Substitutions in a minibinder against an Enterobacterales DUF2787 protein

Our target is a DUF2787 domain-containing protein from Enterobacterales.

Target sequence: MNIIRQEGLSMPVSQELINIILAELSKKPPVKPNIRAVTLLFKDINYSAENGGFHPVEIRLITRNDEWYFDYITDFKYMGADPELEKEIDISWSQRYVFLSYAGDLPPGEGRDIFALWQRNFVHYHFLNIYTLTVMWES

Starting minibinder: MSEIEVRLFEKGGKVFLSIQNGDKRLIFEVPIEDEEVADKLKKALNAKNKHDAIQEVLFFQKDIRPVEE

Folding the sequences together gives this model.
Amino acid sequence: MNIIRQEGLSMPVSQELINIILAELSKKPPVKPNIRAVTLLFKDINYSAENGGFHPVEIRLITRNDEWYFDYITDFKYMGADPELEKEIDISWSQRYVFLSYAGDLPPGEGRDIFALWQRNFVHYHFLNIYTLTVMWES
Amino acid sequence: MSEIEVRLFEKGGKVFLSIQNGDKRLIFEVPIEDEEVADKLKKALNAKNKHDAIQEVLFFQKDIRPVEE
Repeated sequence: MNIIRQEGLSMPVSQELINIILAELSKKPPVKPNIRAVTLLFKDINYSAENGGFHPVEIRLITRNDEWYFDYITDFKYMGADPELEKEIDISWSQRYVFLSYAGDLPPGEGRDIFALWQRNFVHYHFLNIYTLTVMWES
Repeated sequence: MSEIEVRLFEKGGKVFLSIQNGDKRLIFEVPIEDEEVADKLKKALNAKNKHDAIQEVLFFQKDIRPVEE
């Protein structure tokens, strides 16, 4: 995997974020044949509703016709008086769906500037080794 | 265990934000003339959930630029 296609939305993924994904996947290759998808879960193990911390991030890629595509990029935040971990940012190329919790549902292709800022910060946190990474390959 | 350390410091008449985890460190130049940014960073450093608050400030403050040592 050296190219990840972005069909479904006009929400550009930066080359820095793509490079992180490719590098982390190369460190943890699949052991099973006929891989159809992969999920990367970036977690700050110290994140809690009480103490705060860095919001967890889930990235899923899918294969179609021997090519790899973004499925979604989602992050989560504890919300509410009885705090529950809920979606904060949800970008789905497969469902053509954009959600930003502080702005609500957006038409496809809107929110590009906010997504660019979010990606910049994610790249910074990854550089600082904030996250513990789990890679889950699916056959 | 990961140790996240966040501090403001002044060097050469400029204000900087340092975020460090072990031997990894980012330094951001903070525009001093923007009192709203400075106030938000000060509040974030004193917050109970300071990492969450710093994340919010960095998310919306595109004028804070990383500086390599």

The structures and outcomes we discuss are all predictions, with no measured affinities behind them.

1. We begin with D52E, whose predicted effect on binding is favorable. In the binder's second helix, D52 rests against target G52 and hydrogen-bonds to target H55. Glutamate keeps these contacts and adds a hydrogen bond to the backbone of target G53. The extra methylene probably lets the same acidic group reach further into this glycine-rich loop, where the backbone is easy to approach. This candidate becomes the parent, the design on which we make the next substitutions.

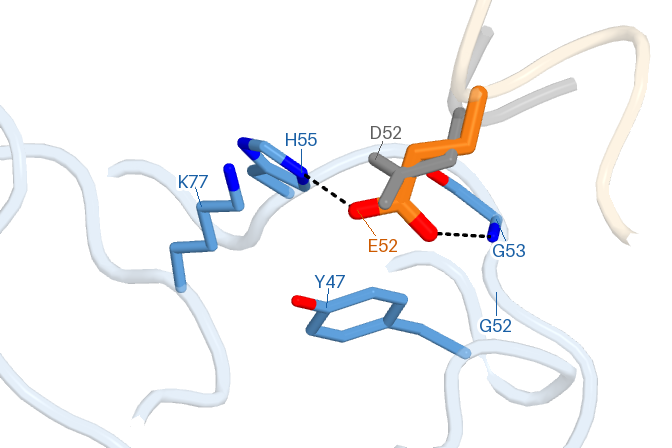
D52E beside target Y47, G52, G53, H55 and K77, with the old side chain in gray, the new one in orange and target residues in blue. Only one of the repeated predictions is pictured each time, with dashes for its possible hydrogen bonds; the description keeps to bonds found in a majority of the models.

2. With E52K applied, binding to the target is presumably much reduced. The modelled complex has no reliable arrangement, so we cannot assign contacts to the lysine. We do know that glutamate hydrogen-bonds to target H55 and the G53 backbone. Lysine reverses the charge and cannot accept hydrogen bonds with its side chain, which suggests that length helps here only with a suitable group at the tip. We keep E52.

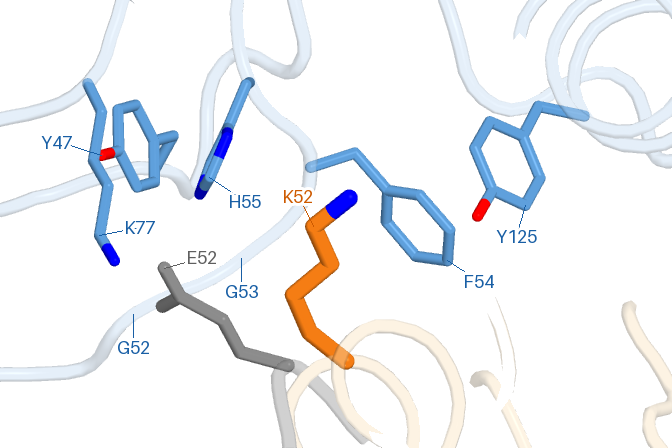
E52K with target Y47, G52, G53, F54, H55, K77 and Y125.

3. The computed effect of Q55N/I64T on binding is strongly negative, and the binder's placement becomes uncertain. In the parent, Q55 on the second helix hydrogen-bonds to the backbone of target G53 and lies against target F54 and Y125. I64, in the binder's tail, bonds through its backbone to target R120. Asparagine may be too short to do the glutamine's job, or threonine may unsettle the tail. We cannot separate the two, and neither is kept.

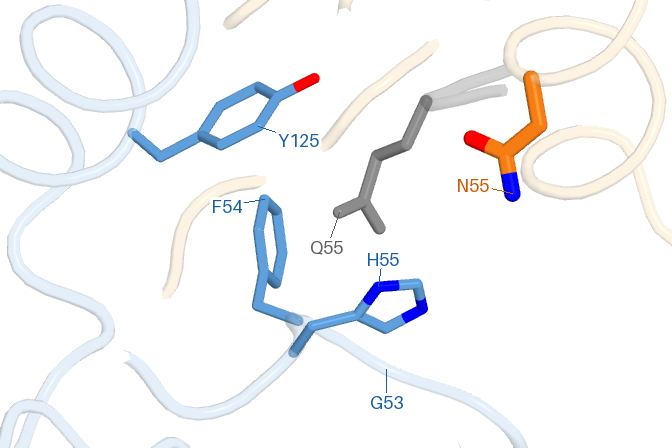
Q55N laid onto the parent's pose, with target G53, F54, H55 and Y125.

4. Candidate N21R/N49K/P66V behaves, in the prediction, as a severely compromised binder. On the second strand, residue 21 moves its hydrogen bond from the backbone of target L128 to that of N129 and leaves I130. Binder loop residue 49, which touched only target N51, now bonds to the target A49 backbone and lies along E50, N51 and G52. In the tail, valine keeps proline's contact with target H124 but loses R120. Elsewhere, binder H51 leaves target G53 and F54, and binder L58 switches its backbone bond from target N121 to R120. This mixture of gains and losses identifies no single culprit, and the parent stands.

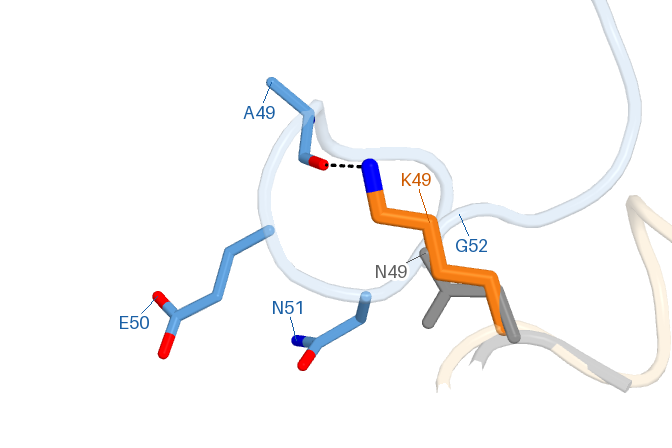
N49K with target A49, E50, N51 and G52.

5. Introduced into the binder, L26V/N49K gives a predicted affinity that is badly compromised. No dependable binding geometry emerges. In the parent, L26 on the third strand sits against target H124, F127 and L128, while binder N49 touches target N51. Valine shortens a hydrophobic side chain and lysine adds length and charge, but without new contacts to inspect we cannot tell what goes wrong. We leave the pair behind.

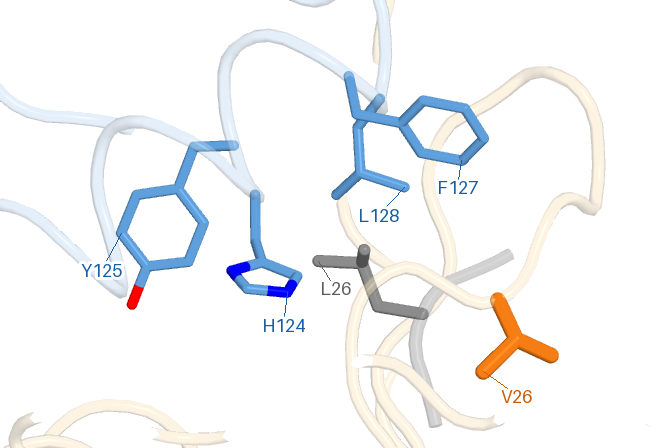
L26V laid onto the parent's pose, with target H124, Y125, F127 and L128.

6. For L26A/E52M/F59I, the expected effect on binding is detrimental, and the binder shifts on the target. A26 still meets target H124 and L128 but no longer F127. M52 gives up the glutamate's hydrogen bonds and only grazes target N51. On the second helix, F59 sat among target Y102, I114 and W118, whereas isoleucine merely brushes target K77 and E88. Some contacts form elsewhere, including binder I19 with target F54, but they seem a poor exchange for the polar anchor and the aromatic packing. The blame cannot be divided, and the parent is unchanged.

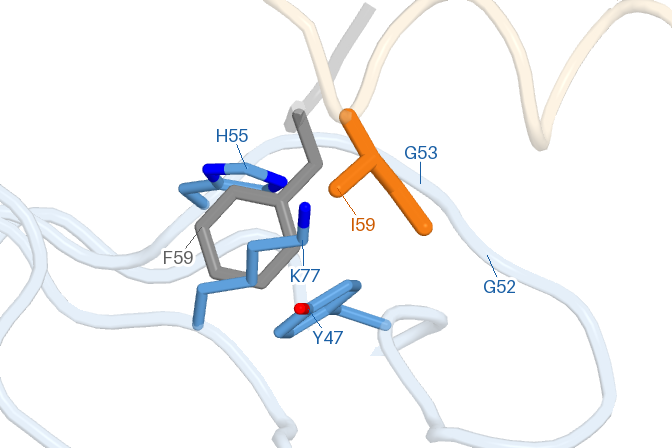
F59I with the old binder laid onto the new pose, showing target Y47, G52, G53, H55 and K77.

7. With K24R/L26V/Q61F applied, binding is predicted to be enhanced. On the third strand, arginine keeps lysine's contacts with target F127, L128 and N129 and adds a hydrogen bond to the F127 backbone. That is plausible chemistry, since carbonyls at the end of a helix are good partners for a guanidinium group. V26 covers the same target residues as leucine, while loop residue 61 only skims target R120 before and after. Binder F28 and L58 also gain contact with target H124 and Y125, respectively, although binder H51 loses target G53 and F54. The arginine is an attractive explanation, but it is not isolated here. All three substitutions enter the new parent.

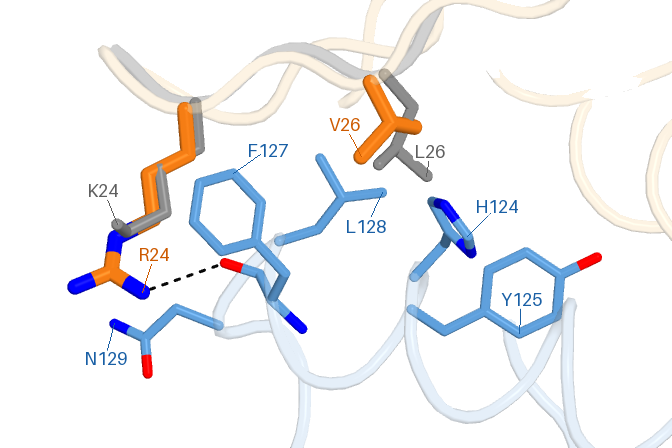
K24R and L26V with target H124, Y125, F127, L128 and N129.

8. The effect of Q55H/K62Y on modelled binding is sharply negative, with no convincing docked position. In the parent, Q55 fits against target G53, F54 and Y125, and loop residue K62 lies on target L117 while its backbone bonds to R120. Both substitutions put a rigid ring where a flexible chain was. Both candidates that alter Q55 fare badly, which hints that its reach and amide matter, though each carries another substitution. We retain Q55 and K62.

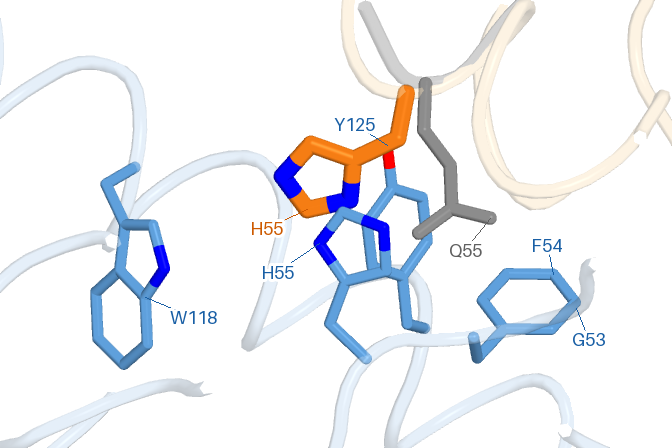
Q55H laid onto the parent's pose, with target G53, F54, H55, W118 and Y125.

9. Candidate N21K/N49K behaves as an improved binder in the calculation. K21 trades asparagine's contacts with target L128 for a hydrogen bond to the N129 backbone. K49 keeps target N51 and G52, extends to E50 and bonds to the A49 backbone; its positive charge may suit the acidic E50. Binder R24 also gains a bond to target N129, and binder H51 returns to target F54. Notice that N49K makes the same contacts in candidate 4, and that it now sits alongside V26, the pairing that fares so badly in candidate 5. Its value apparently depends on the surrounding sequence. Both lysines join the parent.

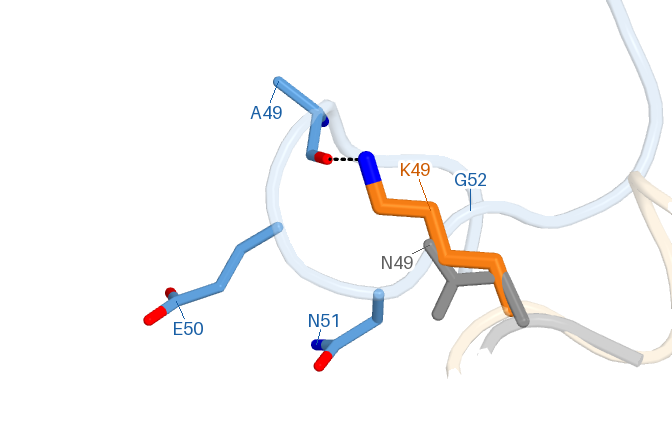
N49K with target A49, E50, N51 and G52.

10. Introduced together, H51F/F59L/P66V give an expected affinity that is roughly conserved. F51, on the second helix, contacts target F54 as histidine did. L59 keeps target I114 and W118 and exchanges Y102 for L117, while V66 matches proline's contacts with target R120 and H124. A few contacts elsewhere lapse, including binder L58 with target Y125. Unlike isoleucine in candidate 6, leucine stays in the hydrophobic patch, so a ring seems dispensable at 59, at least in this company. With no clear gain, we keep the parent.

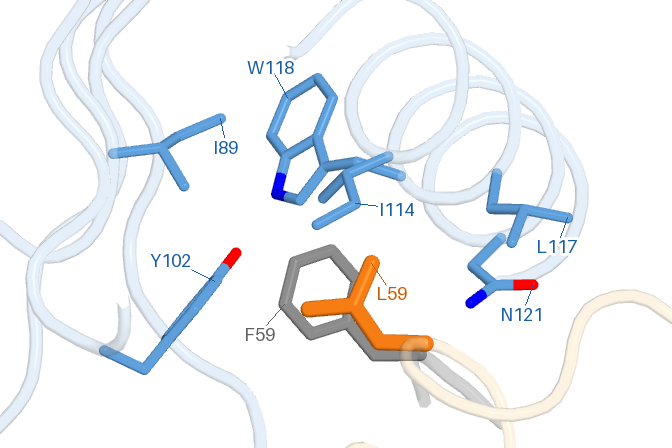
F59L with target I89, Y102, I114, L117, W118 and N121.

11. The predicted effect of P66V alone is neutral. Valine lies against target R120 and H124 just as proline does, and the loss of contact between binder F28 and target H124, and between binder L58 and target Y125, has little apparent cost. A small nonpolar side chain seems sufficient at this point in the tail. This also makes P66V a less likely cause of the drop in candidate 4, although that parent differs. P66 stays.

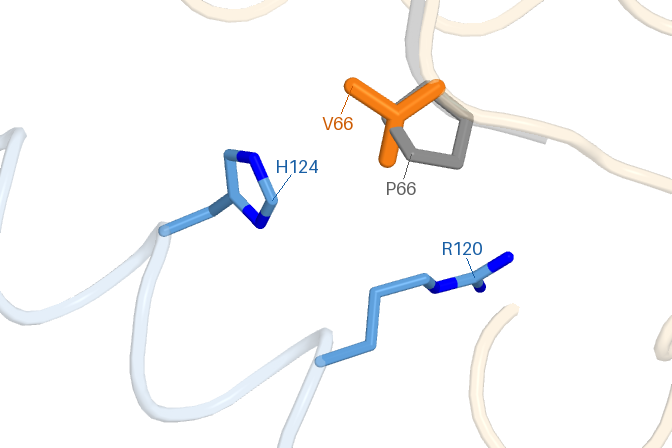
P66V with target R120 and H124.

12. With R25E/K62D/E69A applied, binding is presumably far weaker, and the binder finds no well-defined position. In the parent, R25 on the third strand has only glancing contact with target F127 and L128, K62 meets target L117 and R120, and the terminal E69 makes no lasting contact. Two positive side chains become negative, which could disturb either the interface or the binder itself. The combination cannot tell us which substitution matters, and none is adopted.

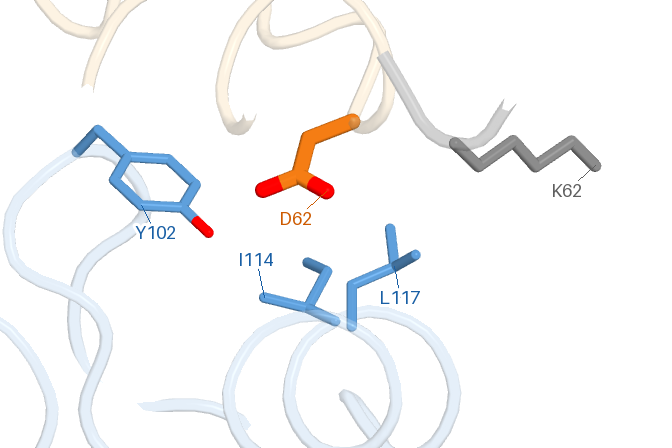
K62D laid onto the parent's pose, with target Y102, I114 and L117.

13. The effect of H51R/E52D/L58I on computed binding is strongly negative. All three lie in the second helix, and the binder moves. R51 leaves target F54 and hardly reaches G53. In this parent E52 hydrogen-bonds to target Y47 and H55, whereas aspartate retains only contact with G52. I58 touches target N121 and Y125 but lacks leucine's backbone bond to N121. Further along, binder F60, K62 and I64 lose contacts with target Y102, L117 and R120, respectively. The shorter acid probably contributes, given candidate 1, though the other substitutions may too. We stay with the parent.

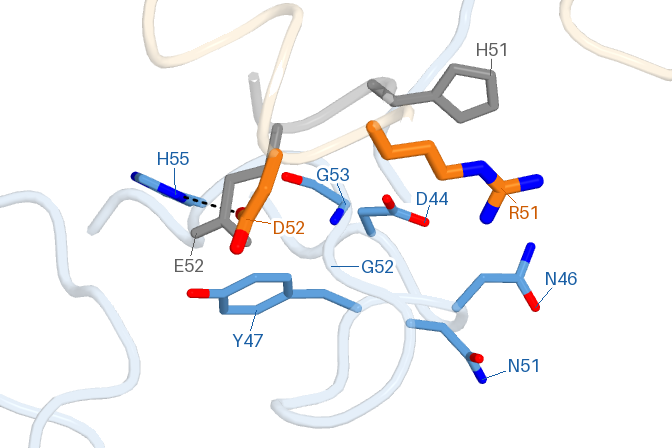
E52D and H51R with target D44, N46, Y47, N51, G52, G53 and H55.

14. Candidate R25E behaves in the model as a greatly compromised binder, with no trustworthy placement on the target. This substitution is therefore enough to account for candidate 12. The arginine's marginal contacts with target F127 and L128 do not explain so large a loss. Perhaps it supports the binder's own sheet, or perhaps a negative charge is unwelcome near the carbonyls that end the target helix. R25 is retained.

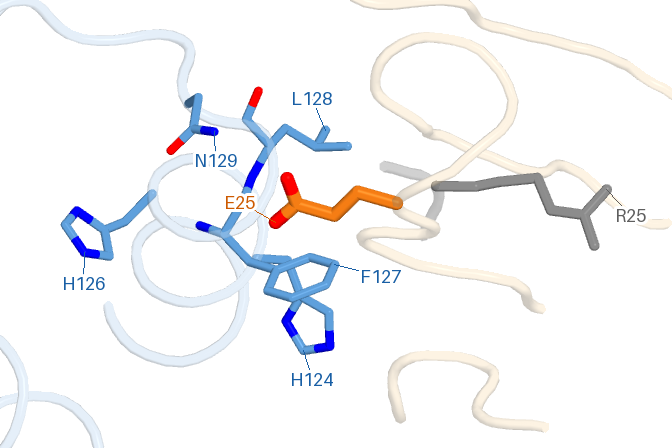
R25E laid onto the parent's pose, with target H124, H126, F127, L128 and N129.

15. Introduced into the binder, R24V gives a predicted affinity that is severely compromised. Arginine lies along target F127, L128 and N129 and hydrogen-bonds to N129 and the F127 backbone. Valine loses all of this and touches only target I130. Binder V26 also loses target F127, and binder E52 loses target G52. Because this substitution stands alone, we have good grounds to infer that position 24 needs reach and hydrogen-bond donors. We keep the arginine.

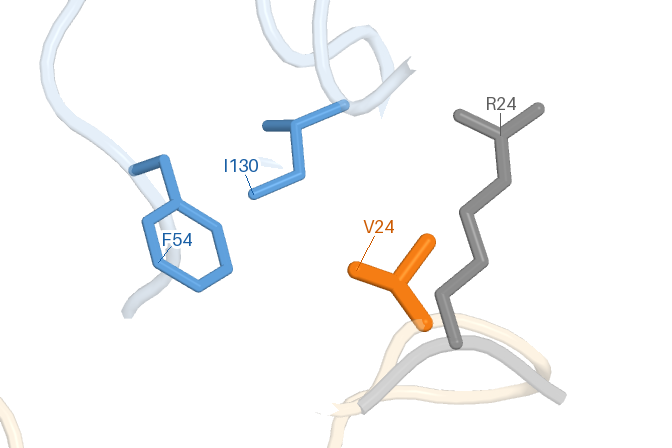
R24V with the old binder laid onto the new pose, showing target F54 and I130.

16. For I4V/E5K/K62D, the expected effect on binding is neutral. Near the binder's N terminus, V4 keeps target F54 but loses I130, and residue 5, on the first strand, has no persistent target contact either way. D62 still touches target L117, though its backbone bond to R120 goes, as does the contact of binder L58 with target Y125. K62D is thus tolerated in this combination, which fits R25E being the main problem in candidate 12. The parent is not replaced.

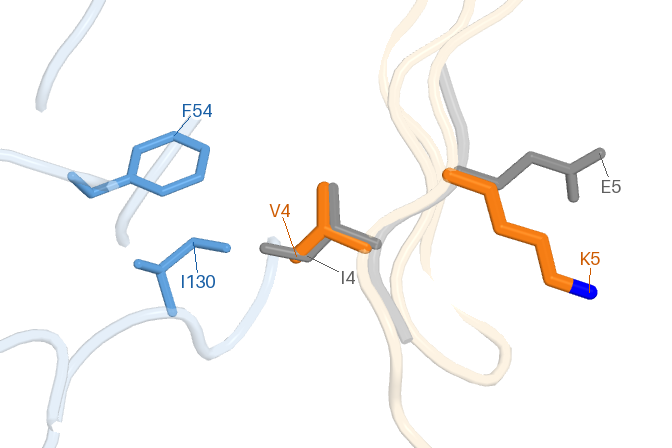
I4V and E5K with target F54 and I130.

Our best design overall is candidate 9, which carries N21K/K24R/L26V/N49K/D52E/Q61F. It is predicted to bind far better than the starting design, and its interface is modelled with confidence.

Final sequence: MSEIEVRLFEKGGKVFLSIQKGDRRVIFEVPIEDEEVADKLKKALNAKKKHEAIQEVLFFFKDIRPVEE

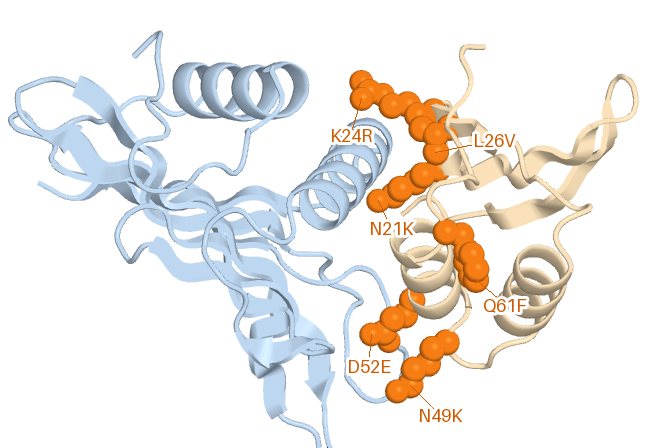
The whole final complex, with the target in pale blue, the binder in pale orange and side chains that differ from the start as orange spheres.

So what does this target want? Along its loop from Y47 to H55, the predictions favor polar side chains with reach: glutamate at binder position 52, glutamine at 55 and, in the right background, lysine at 49. Binder E56 adds a salt bridge to target K77, though we never vary it. Around target F127 to N129, they favor long hydrogen-bond donors, above all binder R24, accompanied by K21.

The target's nonpolar surfaces call for hydrophobic partners: binder F59, or apparently leucine, against target I114 and W118; binder V26 against target H124, F127 and L128; and proline or valine at binder 66 against target R120 and H124. The backbones of binder L58, K62 and I64 add hydrogen bonds to target N121 and R120.

The predictions argue most directly against lysine at binder 52, valine at 24 and glutamate at 25, even though R25 scarcely meets the target. Shortening E52, replacing Q55 and putting isoleucine at 59 also look unfavorable, although for Q55 and position 59 the evidence comes only from combined substitutions.